A tryptophan sits on a helix beside a loop containing glycines, prolines and charged residues, and together they mark the site on this target, a glyoxalase/bleomycin resistance protein/dioxygenase from Pseudomonadota. Every structure and binding effect described here is computed rather than measured.

Target sequence: MFRKVDHVSLTVEDIDEAIEFYTRVMGAELRYRMGPFDAREIPRGEDGRDWTDAHVQVPDARLNIAMLKLCENLGMELFQYDRPEDAATVPPRNCDVGARHICLQVDDVEAAINYLAENGCSAMAGPIVSEGGPAPDSLSWYVTDPFGHQMELVQYT

Starting minibinder, 76 residues: NRKRRNSQVHQLIFQLMMMIKAGEELDVEDIAAQLMEIYGIDDDDPDIQEAVRKMRATDDGNEKINAVMDFFKRKQ

Computed backbone of the complex, before any changes:
Amino acid sequence: MFRKVDHVSLTVEDIDEAIEFYTRVMGAELRYRMGPFDAREIPRGEDGRDWTDAHVQVPDARLNIAMLKLCENLGMELFQYDRPEDAATVPPRNCDVGARHICLQVDDVEAAINYLAENGCSAMAGPIVSEGGPAPDSLSWYVTDPFGHQMELVQYT
Amino acid sequence: NRKRRNSQVHQLIFQLMMMIKAGEELDVEDIAAQLMEIYGIDDDDPDIQEAVRKMRATDDGNEKINAVMDFFKRKQ
């Protein structure tokens, strides 16, 4: 019944800054944008709920959407919510429930980390060396993008 | 009635968003036909004429959805 990963989604404070970063720095392709959508201006459904309440359980929202293609195989959906204005802006720590990251395979993890660090990302200590275990040998490295989202890079050796 | 029309427009807007996500092109004539059926109007209605003009003026699916939302606002 489940066939493939279609996309991941990130909520950001500024969608234009995120599109610029992912397209320029990470080579993503902007596929389309949608919005602004304002729940106050879209007709309510049959159950009387506004659009964003009905579909994502965020009532009375105003938002913009972009879909990017990252690498050959990953859709990346970006959301900017202008309402609700009290939405949290501090991303989860890696130990917090709900924390997630994407892992990108690279040919040279040290070069990729240096490149990302020069372009507004914050690299953690690394590389993490994995050898001699049941998993394939690899070098990996965690990095936080400018919007607070966690990434991991992996180089299989 | 108005509530039923609103629910039908809600469903249409969501369908158009899903078509954009699927990489499908939005068909202006089909959208206009659905709006005319929902509101019981024909192609001499000035609001439908303006919506069709806006949708035909662009290849951008988001701008076509905006034209539908503008049509709804005018019909409220």

Each trial makes substitutions in the incumbent, the best binder so far, and is judged against it.

## Trial 1: Ile13 and Lys73

If the binder carried Ile13 to Val and Lys73 to Leu, would binding get stronger?

Prediction: No, it is expected to weaken. On helix 4, Leu73 still touches target Glu41 but cannot form lysine's salt bridge. On helix 1, the shorter Val13 gives up faint contact with target Ile42 and Pro43. Either loss could contribute.

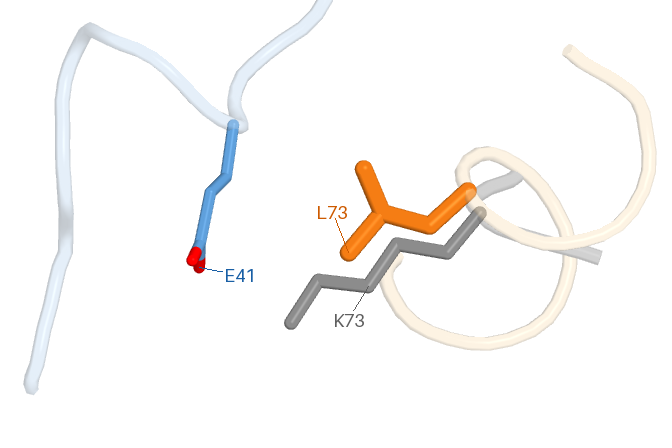
Lys73 to Leu beside target Glu41, with the old side chain gray, the new one orange and the target blue. Dashes in these pictures mark polar contacts in a single prediction; the description keeps to bonds found in a majority of the models.

## Trial 2: Asp70

If we introduce Asp70 to Ala, should the binder improve?

Prediction: No, expect no meaningful change. Neither side chain at this helix 4 position steadily contacts the target, which probably makes the charge dispensable. The incumbent keeps Asp70.

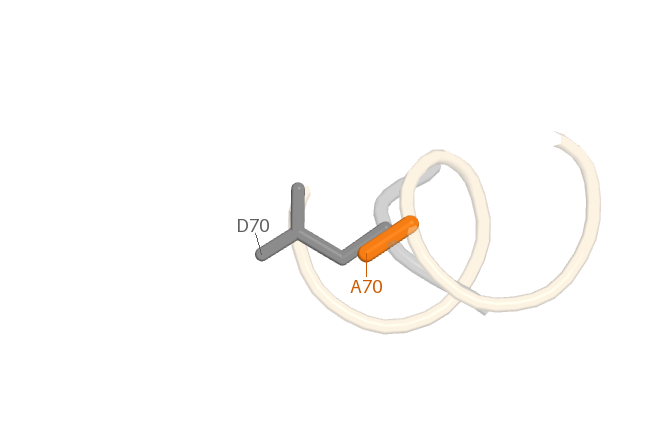
Asp70 to Ala, with no target residue close enough to draw.

## Trial 3: Ser7, Asn66 and Lys73

Would Ser7 to Tyr, Asn66 to Thr and Lys73 to Arg tighten or loosen the grip?

Prediction: The modelled grip loosens. Tyr7 stays against target Gly45 and Glu46 but lacks serine's hydrogen bond to the Glu46 backbone. Thr66 and Arg73 make no lasting contact, so the salt bridge to target Glu41 also goes. No single substitution can be blamed.

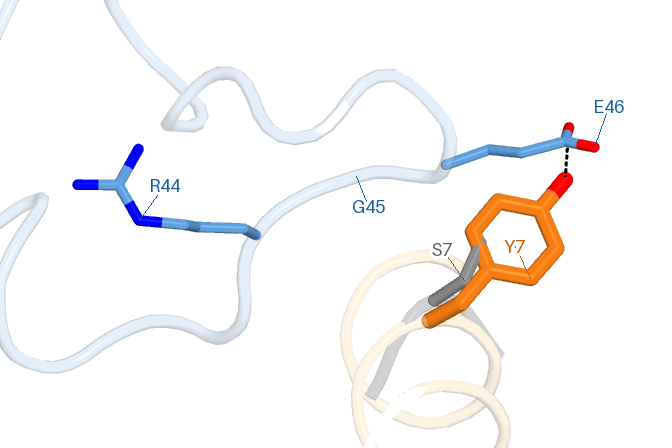
Ser7 to Tyr beside target Arg44, Gly45 and Glu46.

## Trial 4: Ser7 and Met69

Do Ser7 to Arg and Met69 to Gln leave affinity intact?

Prediction: No, computed affinity drops. Serine's bond to the target's Glu46 backbone is lost again, and binder Lys21 loses its salt bridge to target Glu77. Gln69 keeps methionine's contacts with target Phe37 and Ile42, though a polar amide may suit these hydrophobic neighbours less.

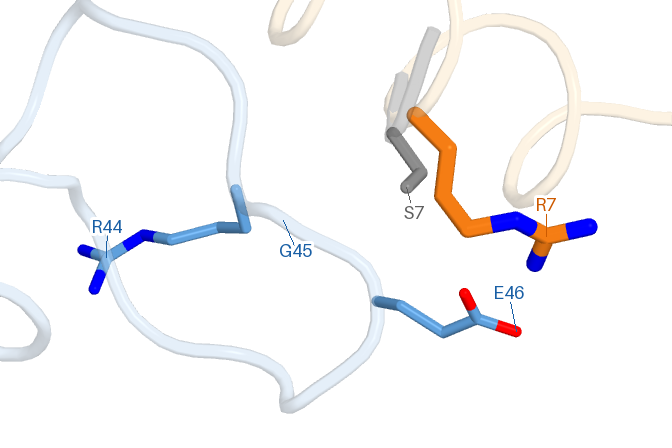
Ser7 to Arg near target Arg44, Gly45 and Glu46.

## Trial 5: Lys73

Does Lys73 to Arg alone make this a weaker binder?

Prediction: No, modelled binding is about unchanged. Arginine preserves the positive charge and the salt bridge to target Glu41, suggesting that trial 3's decline involves its other substitutions. Lys73 stays.

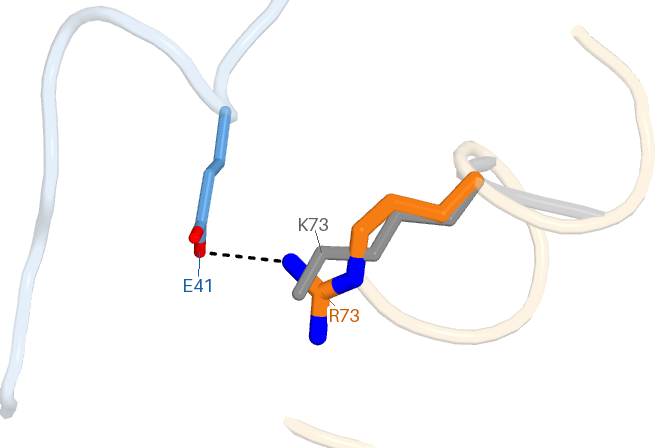
Lys73 to Arg beside target Glu41.

## Trial 6: His10 and Lys21

With His10 to Val and Lys21 to Asn, would binding get stronger?

Prediction: No, it is expected to weaken greatly, and no reliable bound arrangement emerges. In the incumbent, His10 rests against target Trp51 and hydrogen bonds to target His55 and the Pro43 and Gly45 backbones, while Lys21 pairs with target Glu77. Valine's side chain cannot hydrogen bond and asparagine is short and uncharged, so both are plausible causes.

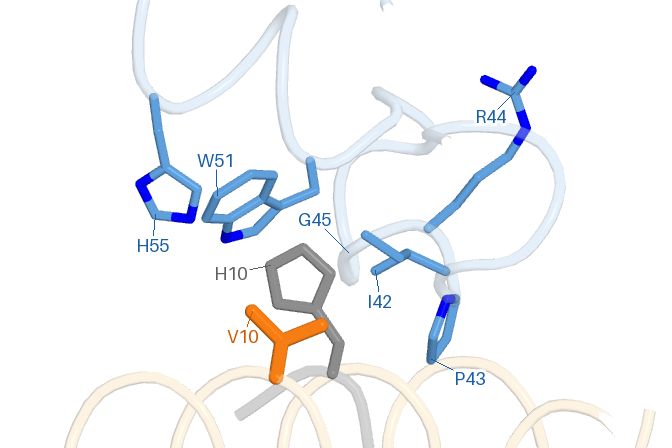
His10 to Val among target Pro43, Gly45, Trp51 and His55.

## Trial 7: Met17, Lys21 and Phe72

Should we expect improvement from Met17 to Phe, Lys21 to Arg and Phe72 to Trp?

Prediction: No, expect little change. Phe17 keeps methionine's contacts with target Met34, Phe37 and Trp51 and adds target Ile65. Trp72 spreads from target Pro43 onto Glu41 and Ile42, while Arg21 trades lysine's contacts for a hydrogen bond to target His7. Gains and losses may cancel, and the incumbent stands.

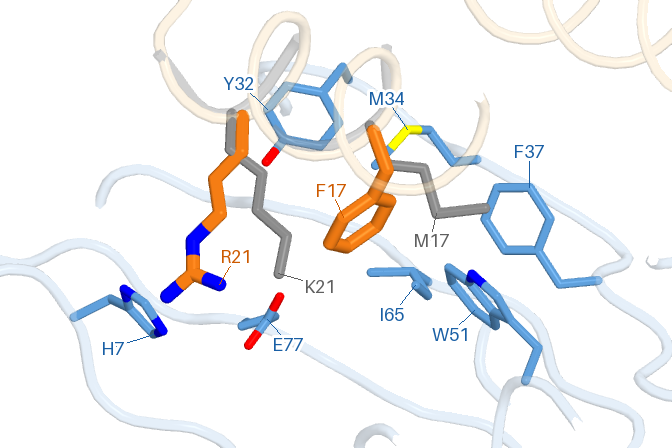
Met17 to Phe and Lys21 to Arg near target His7, Met34, Phe37, Trp51 and Glu77.

## Trial 8: His10 and Lys73

Would His10 to Tyr and Lys73 to Met tighten or loosen the grip?

Prediction: The modelled grip loosens sharply, and the binder cannot be placed with confidence. Tyrosine may be too large for histidine's niche, and methionine cannot form a salt bridge with target Glu41.

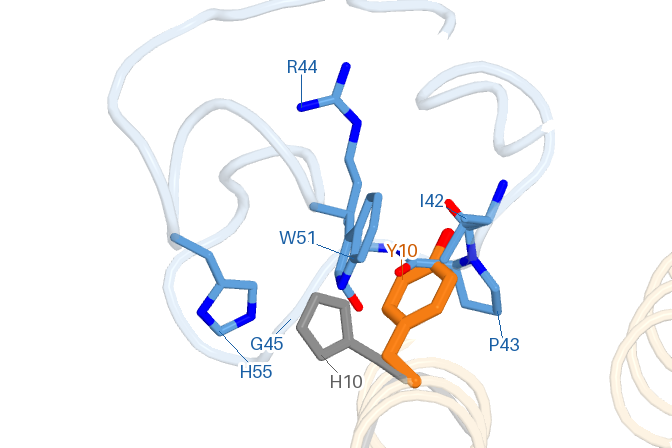
His10 to Tyr, overlaid on the incumbent's pose, near target Pro43, Gly45, Trp51 and His55.

## Trial 9: Asn6

Does Asn6 to Ile leave affinity intact?

Prediction: No, computed affinity falls steeply, with no dependable model of the complex. Asn6, on helix 1, merely rests against target Pro43, a contact that does not explain so large an effect.

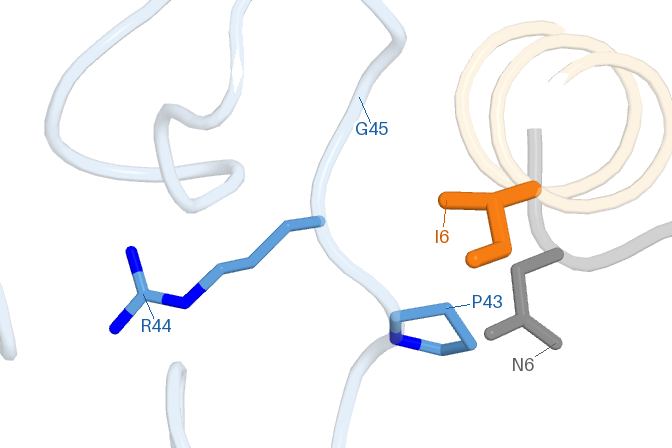
Asn6 to Ile beside target Pro43, Arg44 and Gly45.

## Trial 10: Lys21

Does Lys21 to Ile make this a weaker binder?

Prediction: Yes, it is predicted to be far weaker, and its placement is uncertain. Lysine lies along target Tyr32 and Met34 and ends at Glu77. Branched isoleucine is hydrophobic but probably lacks the necessary reach and polar tip.

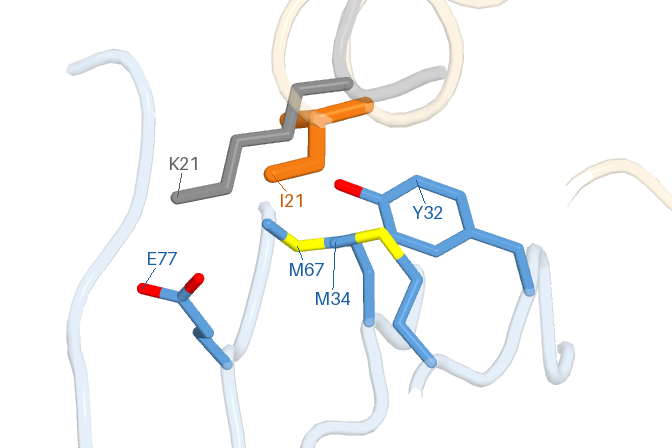
Lys21 to Ile, overlaid on the incumbent's pose, near target Tyr32, Met34, Met67 and Glu77.

## Trial 11: A ring at position 21

If the binder carried Lys21 to Tyr, would binding get stronger?

Prediction: No, expect much weaker binding, again without a trustworthy complex. Tyrosine offers length, but its rigid, uncharged ring seems a poor replacement for a flexible chain reaching target Glu77.

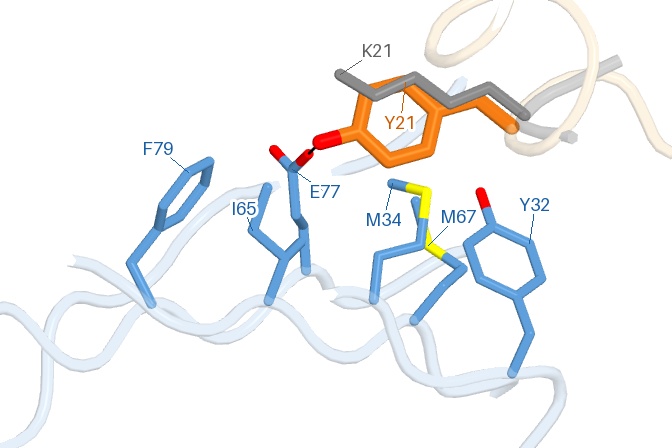
Lys21 to Tyr near target Tyr32, Met34, Glu77 and Phe79.

## Trial 12: Ile20

If we introduce Ile20 to Tyr, should the binder improve?

Prediction: No, expect about the same result. On helix 1, Tyr20 retains contact with target Tyr32 and Met34 and adds a hydrogen bond to the Arg33 backbone. Binder Ser7 and His10 lose hydrogen bonds, perhaps offsetting that gain. Ile20 stays.

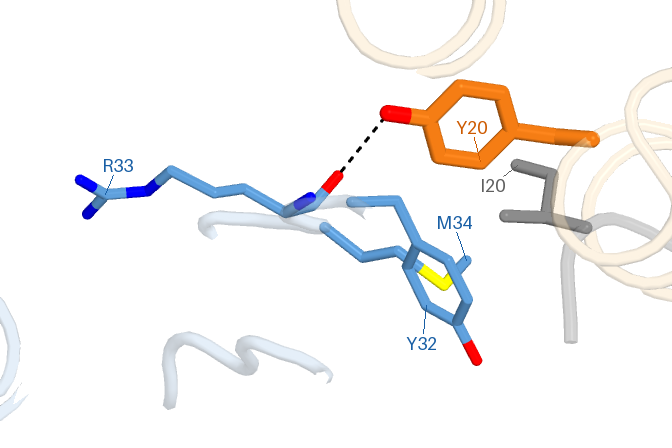
Ile20 to Tyr beside target Tyr32, Arg33 and Met34.

## Trial 13: Asn66

Would Asn66 to Gln tighten or loosen the grip?

Prediction: The modelled grip tightens. From helix 4, asparagine only grazes target Gly35, whereas glutamine hydrogen bonds to the backbones of Gly35 and Pro36. One extra methylene apparently brings the amide within reach. This variant becomes the incumbent.

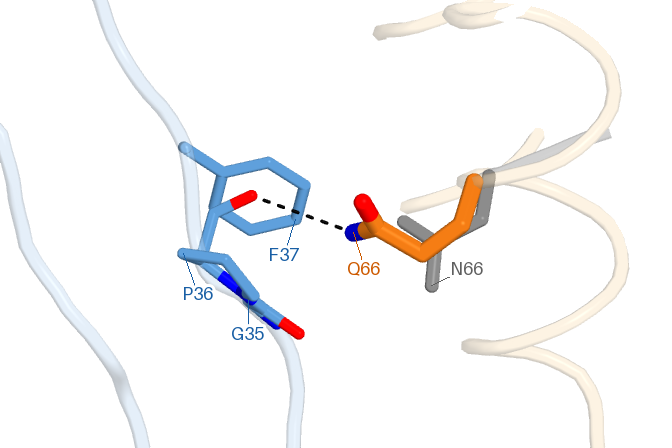
Asn66 to Gln beside target Gly35, Pro36 and Phe37.

## Trial 14: Lys64 and Met69

Do Lys64 to Arg and Met69 to Leu leave affinity where it is?

Prediction: No, computed affinity increases. Position 64 has no steady target contact before or after, and Leu69 touches target Phe37 and Ile42 as methionine does. The less flexible leucine might fit better, but the contacts do not explain the gain. Both substitutions are kept.

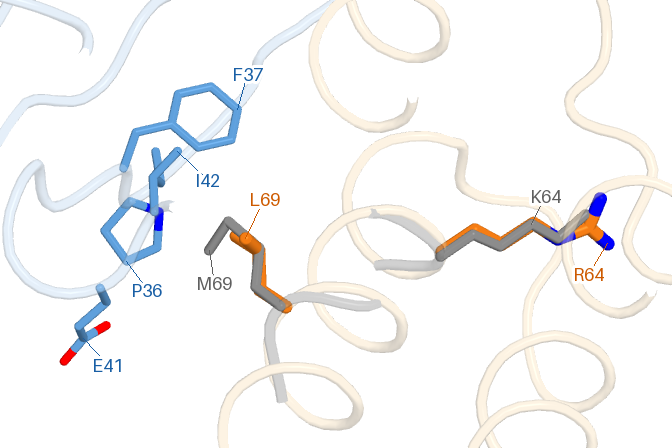
Met69 to Leu and Lys64 to Arg, with target Pro36, Phe37, Glu41 and Ile42.

## Trial 15: Lys21, Asn62 and Gln66

Do Lys21 to Gln, Asn62 to Gln and Gln66 to Phe make a weaker binder?

Prediction: Yes, modelled binding is weaker. On helix 4, positions 62 and 66 lose their hydrogen bonds to the target backbone at Gly35 and Pro36, respectively. Gln21 retains the incumbent's backbone bond to target Arg31 but leaves Tyr32. Phe66 lies across target Gly35 to Phe37, apparently without compensating.

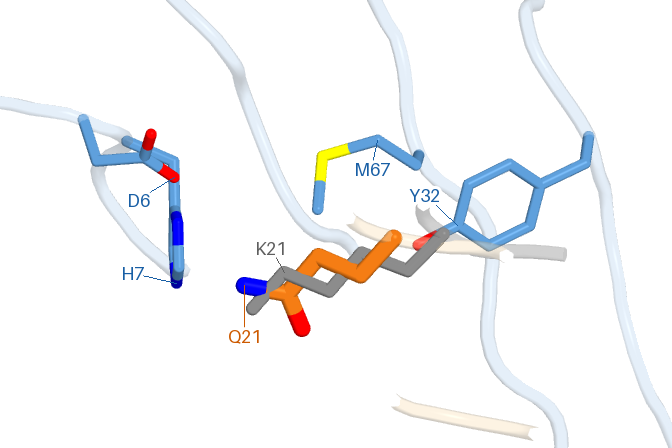
Lys21 to Gln near target Asp6, His7, Tyr32 and Met67.

## Trial 16: Phe14, Met17 and Ile65

If the binder carried Phe14 to Gln, Met17 to Gln and Ile65 to Trp, would binding get stronger?

Prediction: No, it is expected to weaken severely. Gln17 keeps target Met34 but loses Phe37 and Trp51. Gln14 and Trp65, replacing residues with only slight contacts, meet target Trp51 and Phe37 respectively, while binder His10 stops resting on the target loop. Polarity at the hydrophobic patch or added bulk nearby could be responsible.

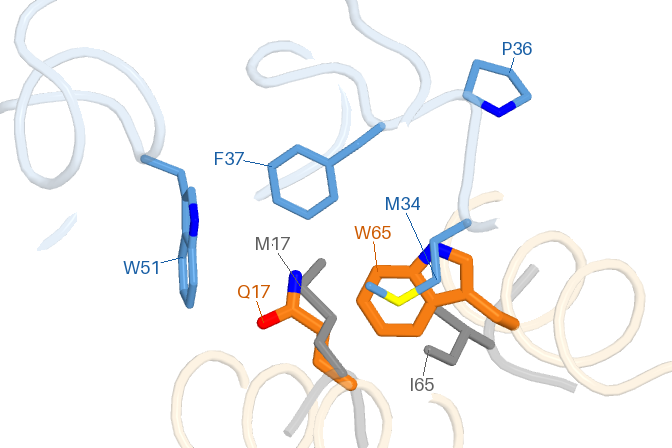
Met17 to Gln and Ile65 to Trp near target Met34, Pro36, Phe37 and Trp51.

## Trial 17: Lys21 and Asn62

Should we expect improvement from Lys21 to Met and Asn62 to Val?

Prediction: No, expect a large decline. Both new side chains touch target Met34, but the hydrogen bonds to target Arg31 and Gly35 vanish, as does binder Gln66's bond to target Pro36. Hydrophobic contact seems unable to replace these polar links.

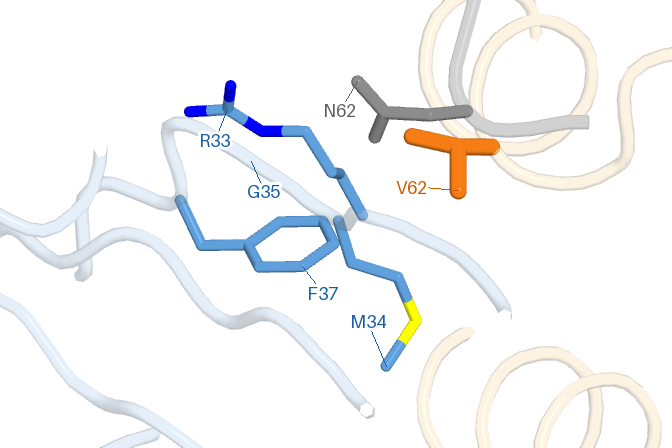
Asn62 to Val beside target Arg33, Met34, Gly35 and Phe37.

## Trial 18: Phe14, Lys21 and Gln76

Would Phe14 to Asn, Lys21 to Arg and Gln76 to Met tighten or loosen the grip?

Prediction: The modelled grip tightens. Where Phe14 only brushes target His55, Asn14 hydrogen bonds to it and to Trp51. Arg21 forms a salt bridge to target Glu77 that the incumbent's lysine no longer makes. At the binder's tail, Met76 settles on target Glu41, Ile42 and Pro43, where glutamine has no lasting contact. All three are kept, though their contributions cannot be separated.

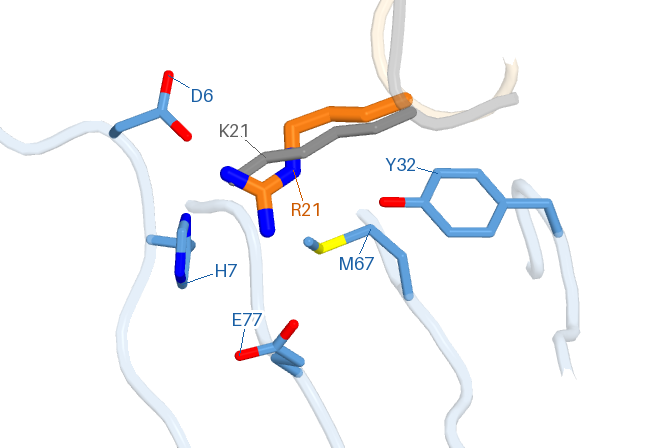
Lys21 to Arg near target Asp6, His7, Tyr32, Met67 and Glu77.

## What the predictions favor

The best design combines Phe14 to Asn, Lys21 to Arg, Lys64 to Arg, Asn66 to Gln, Met69 to Leu and Gln76 to Met. It is predicted to be far better than the start, with a confidently modelled interface.

Final sequence: NRKRRNSQVHQLINQLMMMIRAGEELDVEDIAAQLMEIYGIDDDDPDIQEAVRKMRATDDGNERIQAVLDFFKRKM

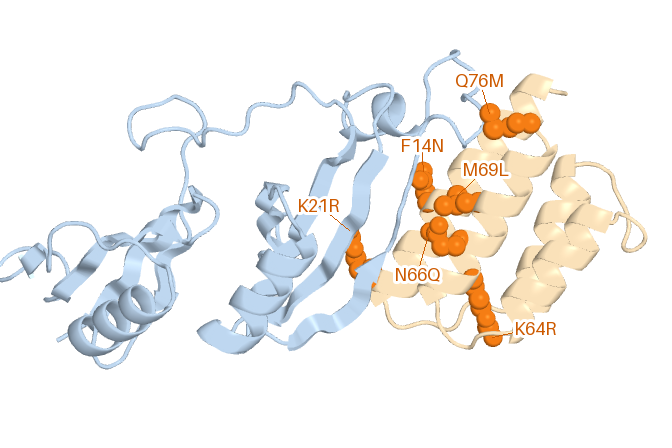
The final complex, with the target pale blue, the binder pale orange and substituted side chains as orange spheres.

The predictions favor hydrophobic side chains at binder positions 17 and 69, covering target Met34, Phe37, Ile42 and Trp51, with polar groups around them. On helix 1, they favor Asn6, Ser7 and His10 along the target loop, and a long, positive lysine or arginine at 21. On helix 4, they favor the amides of Asn62 and Gln66, which bond to the target backbone at Gly35 and Pro36. Binder Asn14 and Met76 add contacts, but like several of these preferences they are supported only by combined substitutions.

The clearest things to avoid in the binder are isoleucine at 6 and isoleucine or tyrosine at 21. Combined trials also argue against replacing Ser7, His10 or Asn62, placing glutamine at 17 or 69, or removing the positive charge at 73.